Designing an antibody Fv against a bacterial PqqD family protein

A lysine on one of the target's helices sits at the heart of this site, where the heavy and light chains of the starting antibody both reach it. The target is an HPr-rel-A system PqqD family protein from bacteria, possibly a single domain of it. All structures and outcomes here are computed predictions, and none comes from an assay.

Target sequence: MIQIRKNIAISDTGFLFDPFTGESYSLNSTGLEILLMLKNGYSLEEISQKITEKYDIDSETFERYFQDFISTLRLYHLTENE

Starting Fv: VH: QVQLQQSGAELVKPGASVKLSCKASGYTFTDDYIYWVKQRPGQGLEWIGEIFPATGNTNFNEKFKSKATLTVDKSSSTAYMQLSSLTSEDSAVYYCTRGRWGKYWGQGTLVTVSA VL: DIQMTQSPASLSVSVGETVTITCRASENIDNLLAWYQQKQGKSPQLLVYAASKLADGVPSRFSGSGSGTQYSLKINSLQSEDFGSYYCQHYSSYPWTFGGGTKLEIK

Backbone model:
Amino acid sequence: MIQIRKNIAISDTGFLFDPFTGESYSLNSTGLEILLMLKNGYSLEEISQKITEKYDIDSETFERYFQDFISTLRLYHLTENE
Amino acid sequence: QVQLQQSGAELVKPGASVKLSCKASGYTFTDDYIYWVKQRPGQGLEWIGEIFPATGNTNFNEKFKSKATLTVDKSSSTAYMQLSSLTSEDSAVYYCTRGRWGKYWGQGTLVTVSA
Amino acid sequence: DIQMTQSPASLSVSVGETVTITCRASENIDNLLAWYQQKQGKSPQLLVYAASKLADGVPSRFSGSGSGTQYSLKINSLQSEDFGSYYCQHYSSYPWTFGGGTKLEIK
Repeated sequence: MIQIRKNIAISDTGFLFDPFTGESYSLNSTGLEILLMLKNGYSLEEISQKITEKYDIDSETFERYFQDFISTLRLYHLTENE
Repeated sequence: QVQLQQSGAELVKPGASVKLSCKASGYTFTDDYIYWVKQRPGQGLEWIGEIFPATGNTNFNEKFKSKATLTVDKSSSTAYMQLSSLTSEDSAVYYCTRGRWGKYWGQGTLVTVSA
Repeated sequence: DIQMTQSPASLSVSVGETVTITCRASENIDNLLAWYQQKQGKSPQLLVYAASKLADGVPSRFSGSGSGTQYSLKINSLQSEDFGSYYCQHYSSYPWTFGGGTKLEIK
């Protein structure tokens, strides 16, 4: 299960602040929803359920977006050690 | 500790609307879904729909899509459900709950639709 | 919609007995299932999530099991405080649906 670092500040408008690095990031509303679900311990299957229903996309397309999203989070060191 | 405090009982006439509230405390309101459940006396539970407070995004049980409207007020950490065109079938206890499975429930709001 | 068929609808048992309540889903729900207890006049309370994981503070005499379409809640050594109604719920796909409930009465 992917875990977001607990010390990342997350706004309800999609603004992220990493107090360790001082870096800021911006997410669209879908990215914010996924990030907050990850923070609350939602599984990939649970997140897929909510996103594919809302945006009428297939699970394969969602899987691709999700993997790209996770790779970006890892690139910026926003996830817990793994 | 997480708490969901719901508004008081409603006695309403057929055809009217009612707006129920669910005030959240003990966590960051915008961080997780709030969903609503209907329970008629002597009957089971029905999932109505949910709202993600940070974005306002909703998902509904199709049965309730024309009946229920879900909104939030982020500044007061309060979720709302408006029920429209009330009939006797809408007389029930309505619960709000937080998250992907109901770990935290409000105390319920009794709605009675009576001529 | 996934239909949840819960049985039995009611059960009258004595303190100390073991009770099993079952839920059958109309299609695979991949263990995305919760069990609730509801005392009369109260909100439902979570007992089990993810089919088999016990919620915090729930006595170990409660256990959940199952996979695919077949799930069970077991109560060992029934206590007098265990009477009430029990519901299963899947959260596998929209809409989320509940079983019809089991009213557990103490003899």

Numbering runs sequentially along each chain, and the central lysine is the target's Lys50. Each step makes a substitution in the best design so far and is judged against that design.

What happens with phenylalanine in place of heavy Asp32? The design ranks worse. This CDR-H1 aspartate hydrogen bonds to the target's Tyr42 and rests against it, whereas the variant cannot be placed reliably on the target. A bulky ring with no polar atoms is probably a poor stand-in for the carboxylate, and Asp32 stays.

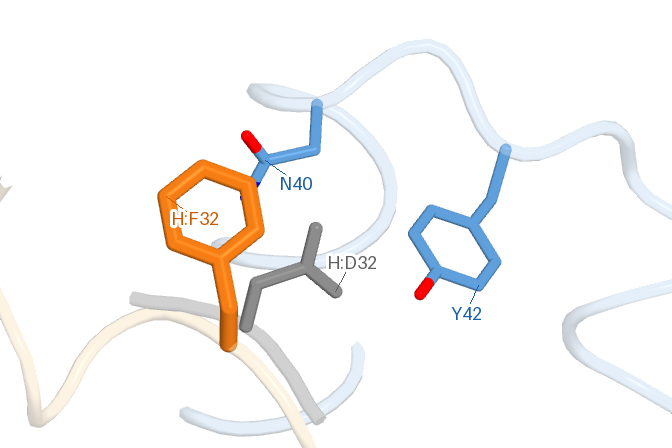
Phenylalanine (orange) in place of heavy Asp32 (gray), laid onto the earlier design's pose, with the target's Asn40 and Tyr42 in blue. Throughout, dashed lines are the polar contacts of just the one model drawn; the discussion ignores those that don't recur across predictions.

How does arginine fare in place of light Tyr94? It is predicted to be damaging. The tyrosine, in CDR-L3, lies against the target's Gln49, Lys50 and Glu53 and hydrogen bonds to the lysine. With arginine, no dependable binding arrangement emerges. Its positive charge may sit badly near Lys50, even with Glu53 available.

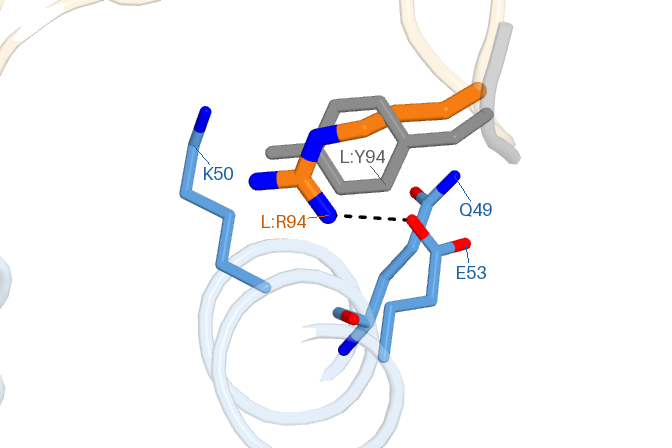
Arginine in place of light Tyr94, near the target's Gln49, Lys50 and Glu53.

And threonine in place of light Tyr94? The modelled interface improves. Threonine gives up the ring's contacts with the target's Gln49 and Lys50 and concentrates on Glu53, with packing and hydrogen bonds that include a backbone one. A short hydroxyl side chain seems well matched to that carboxylate.

Other contacts shift too. Heavy Tyr33 gains packing with the target's Glu33, and heavy Lys74 with its Asp12, while heavy Asn57 lets go of its Glu33 and Lys54. Heavy Arg100 loses a hydrogen bond to the target's Gly41 backbone and ends up near Lys50. Thr94 is carried forward.

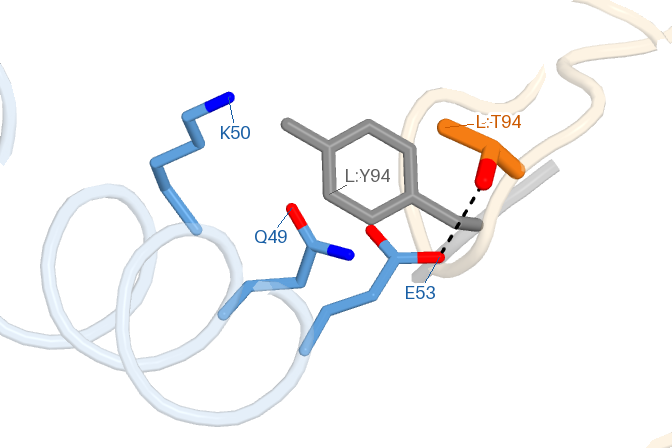
Threonine in place of light Tyr94, with the target's Gln49, Lys50 and Glu53.

What does isoleucine do in place of heavy Lys103? It is expected to reduce affinity. This CDR-H3 lysine leans on the target's Tyr42, and the variant has no trustworthy placement. A short, branched chain may lack the reach needed, though so modest a contact does not fully explain the loss.

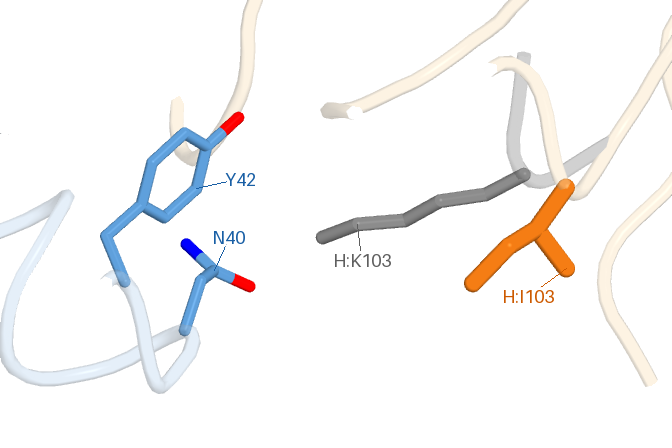
Isoleucine in place of heavy Lys103, beside the target's Asn40 and Tyr42.

What comes of methionine in place of heavy Arg100? The substitution is predicted to be advantageous. The CDR-H3 arginine hydrogen bonds to the target's Gln49, but it also presses against Lys50, bringing like charges together. Methionine gives up the Gln49 bond, keeps a backbone hydrogen bond to the target's Tyr42, and fits against Tyr42, Glu46 and Lys50. The likely benefit is a long, flexible chain that fills the space without repulsion. Met100 joins Thr94 in the best design so far.

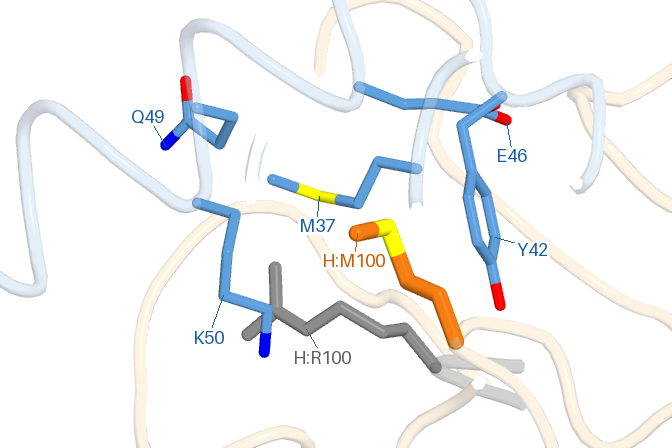
Methionine in place of heavy Arg100, among the target's Met37, Tyr42, Glu46, Gln49 and Lys50.

What is the effect of tyrosine in place of heavy Phe52? The modelled interface deteriorates. Either ring at this CDR-H2 position lies against the target's Glu33 and Leu36, but nearby heavy Thr55 loses touch with the target's Ser29. The added hydroxyl makes no hydrogen bond to the target and may be awkward in a spot suited to nonpolar packing. The contacts alone do not settle the cause.

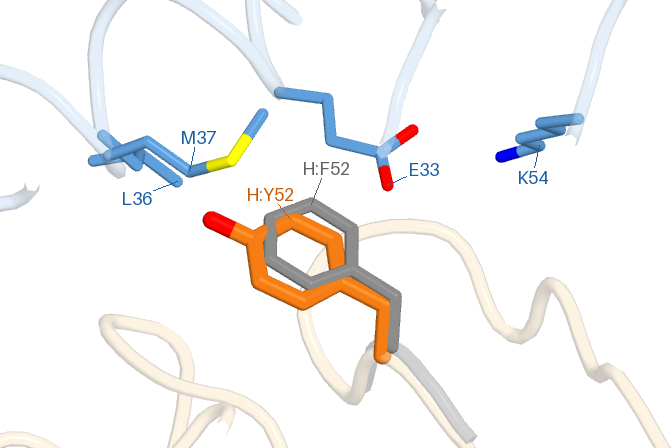
Tyrosine in place of heavy Phe52, with the target's Glu33, Leu36, Met37 and Lys54.

How does the design respond to serine in place of heavy Asp32? It ranks far worse. The aspartate now nestles against the target's Asn40 as well as Tyr42, still hydrogen bonding to the latter, and the serine variant finds no reliable position on the target. Since both a large nonpolar residue and a small polar one lose here, aspartate's particular reach and charge seem to matter.

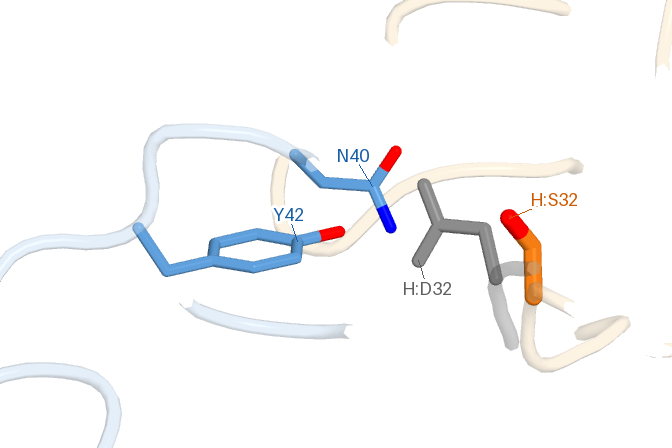
Serine in place of heavy Asp32, laid onto the earlier design's pose, near the target's Asn40 and Tyr42.

What about proline in place of light Leu32? Affinity is expected to fall. The CDR-L1 leucine rests on the target's Gln49, which proline only grazes. Light Tyr91 also loses its hydrogen bond and packing with the target's Glu46, and heavy Thr55 leaves the target's Ser29. Proline is probably too short, and its rigid backbone may disturb neighbouring residues.

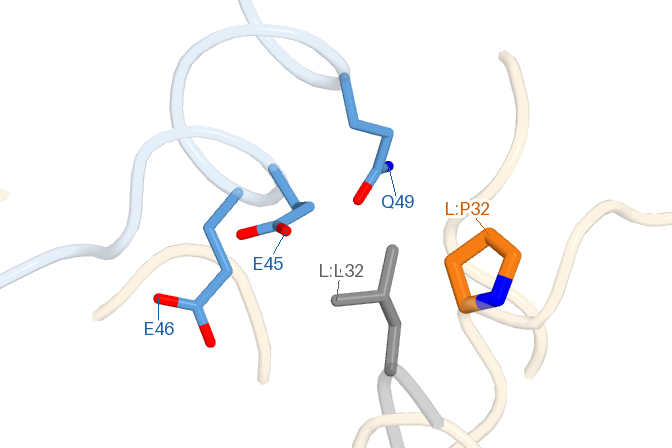
Proline in place of light Leu32, facing the target's Glu45, Glu46 and Gln49.

And with threonine in place of light Leu32? The design again ranks worse. Threonine makes no lasting contact with the target, so the packing on Gln49 disappears, as does heavy Lys74's packing on the target's Asp12. Together with proline, this suggests that the position needs leucine's nonpolar length to span the gap.

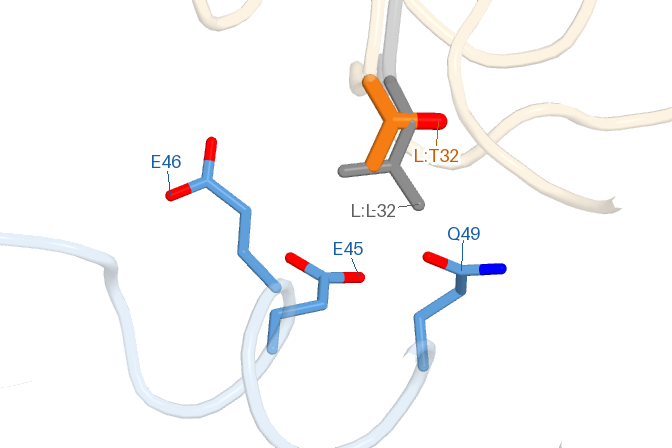
Threonine in place of light Leu32, facing the target's Glu45, Glu46 and Gln49.

What follows from lysine in place of heavy Phe52? It is predicted to be severely damaging. The ring that covers the target's Glu33 and Leu36 is gone, and no credible complex is modelled. Lysine could in principle pair with the glutamate, but this result and the tyrosine one both point to a preference for a wholly nonpolar surface.

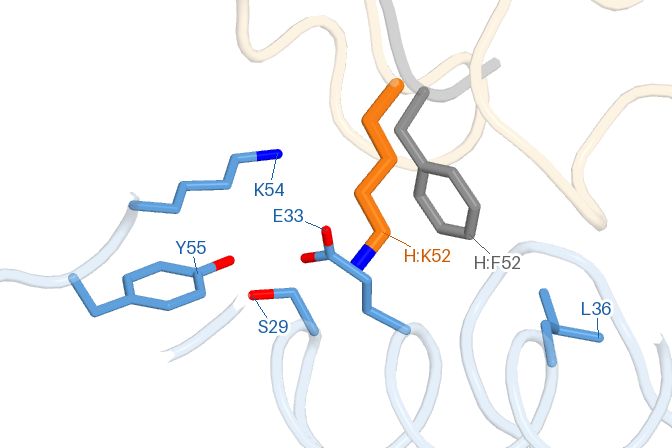
Lysine in place of heavy Phe52, laid onto the earlier design's pose, with the target's Ser29, Glu33, Leu36, Lys54 and Tyr55.

How does phenylalanine do in place of heavy Tyr35? It is predicted to be tolerated, ranking about the same. The CDR-H1 tyrosine hydrogen bonds to the target's Lys50, while phenylalanine, lacking the hydroxyl, has no consistent target contact. That bond appears dispensable, perhaps because the lysine has other partners. With nothing gained, Tyr35 stays.

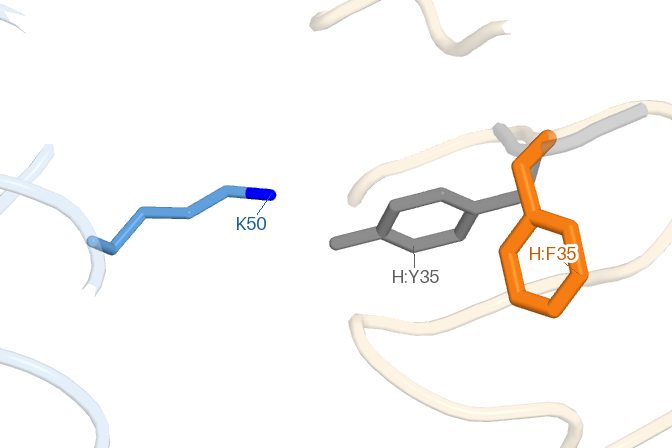
Phenylalanine in place of heavy Tyr35, near the target's Lys50.

What happens with glutamine in place of heavy Tyr33? The modelled interface deteriorates. This CDR-H1 tyrosine hydrogen bonds to the target's Glu33 and spreads across Glu33, Met37 and Lys50. Glutamine offers only a hydrogen bond to Lys50, which apparently cannot make up for a broad ring with a well-placed hydroxyl.

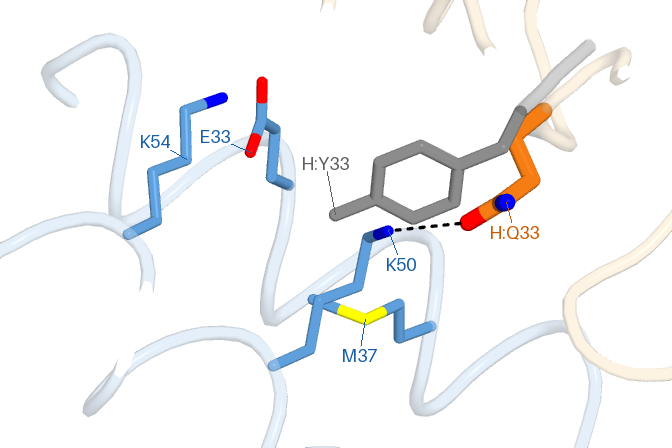
Glutamine in place of heavy Tyr33, with the target's Glu33, Met37, Lys50 and Lys54.

And glutamine in place of heavy Asp31? Expected affinity is essentially unchanged. The CDR-H1 aspartate's salt bridge to the target's Lys39 becomes a hydrogen bond, the backbone bond to the target's Asn40 survives, and glutamine adds packing on its Leu36. Elsewhere, heavy Thr55 parts from the target's Ser29, and light Ser92 loses a backbone hydrogen bond to the target's Gln49. Gains and losses seem to cancel, and Asp31 is retained.

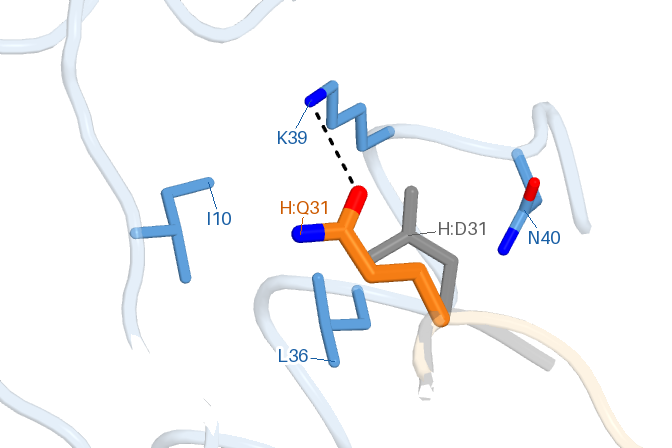
Glutamine in place of heavy Asp31, among the target's Ile10, Leu36, Lys39 and Asn40.

What does tyrosine do in place of heavy Asn59? It is expected to enhance affinity. The CDR-H2 asparagine has no stable contact with the target, whereas tyrosine lies against its Glu53 and Lys54, whose carbon stems can support a ring. Heavy Glu50 also gains a salt bridge to Lys54, though it comes close to the like charge of the target's Glu33. The new packing and charge pair plausibly outweigh that cost, and Tyr59 is carried forward.

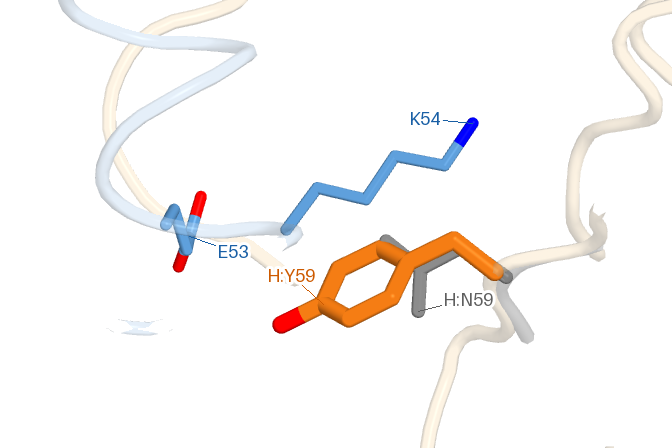
Tyrosine in place of heavy Asn59, with the target's Glu53 and Lys54.

How does histidine fare in place of heavy Glu50? The design ranks far worse. The CDR-H2 glutamate rests against the target's Lys50 and forms salt bridges with both it and Lys54. Histidine manages only a hydrogen bond to Lys50. Losing the negative charge between these lysines probably costs much more than is saved by ending the repulsion from the target's Glu33.

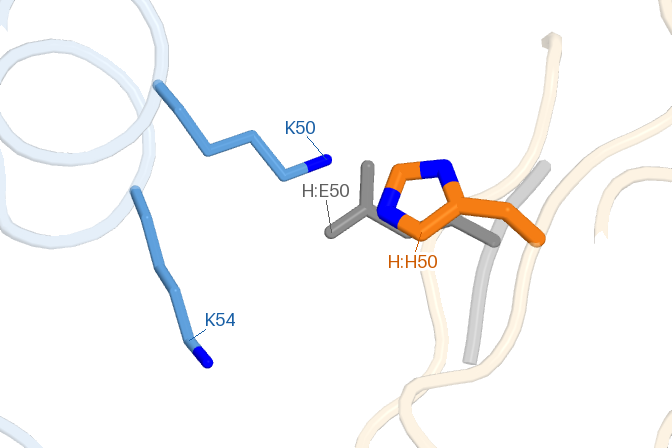
Histidine in place of heavy Glu50, beside the target's Lys50 and Lys54.

What about tryptophan in place of heavy Glu50? A large loss of affinity is predicted, and the variant cannot be positioned with confidence. Like histidine, tryptophan lacks the carboxylate that pairs with the target's Lys50 and Lys54, and its bulk may also crowd them. Glu50 stays.

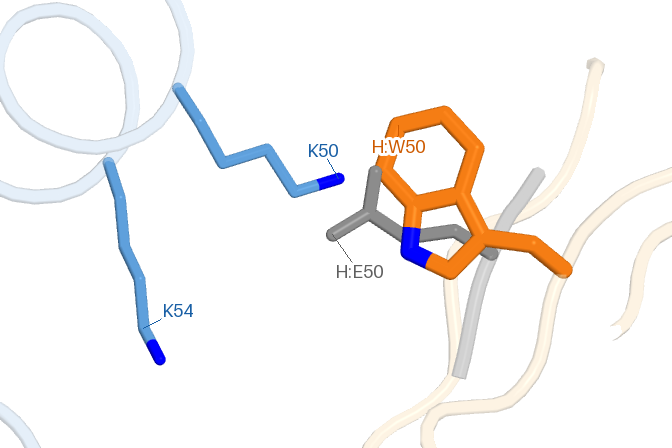
Tryptophan in place of heavy Glu50, beside the target's Lys50 and Lys54.

The best design overall has threonine in place of light Tyr94, methionine in place of heavy Arg100 and tyrosine in place of heavy Asn59. It ranks far better than the start, although its predicted interface is only moderately confident.

Final Fv: VH: QVQLQQSGAELVKPGASVKLSCKASGYTFTDDYIYWVKQRPGQGLEWIGEIFPATGNTYFNEKFKSKATLTVDKSSSTAYMQLSSLTSEDSAVYYCTRGMWGKYWGQGTLVTVSA VL: DIQMTQSPASLSVSVGETVTITCRASENIDNLLAWYQQKQGKSPQLLVYAASKLADGVPSRFSGSGSGTQYSLKINSLQSEDFGSYYCQHYSSTPWTFGGGTKLEIK

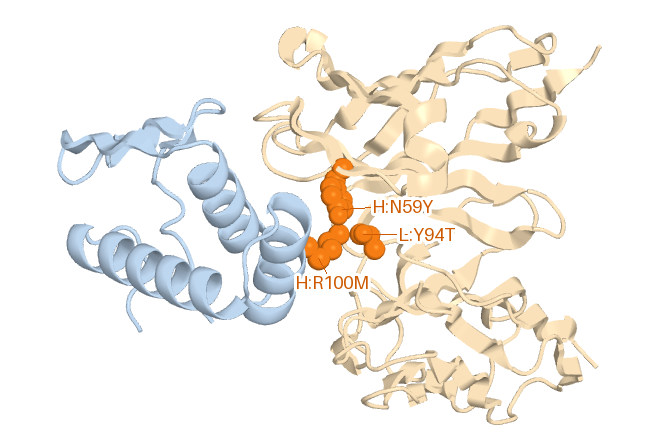
The whole final complex, with the target in pale blue, the binder in pale orange and the side chains that differ from the start as orange spheres.

So what does this target want from a binder? Around its Lys50 and Lys54, the predictions favor a carboxylate at heavy 50, an uncharged, flexible chain at heavy 100 and a tyrosine ring at heavy 59, with light Thr94 hydrogen bonding to the target's Glu53. Across the target's Glu33, Leu36 and Met37, they favor aromatic cover from heavy Tyr33 and Phe52. The target's Asn40 and Tyr42 are best served by heavy Asp32, with heavy Lys103 left in place, and its Gln49 by a side chain as long as leucine at light 32.

Heavy 31 and 35 allow some freedom, accepting glutamine and phenylalanine respectively. The predictions argue against placing positive charge beside the target's Lys50, adding polarity at heavy 52, shortening light 32 or giving up the ring of heavy Tyr33. They weigh most strongly against removing the carboxylates of heavy Asp32 and Glu50 or trading heavy Phe52 for lysine.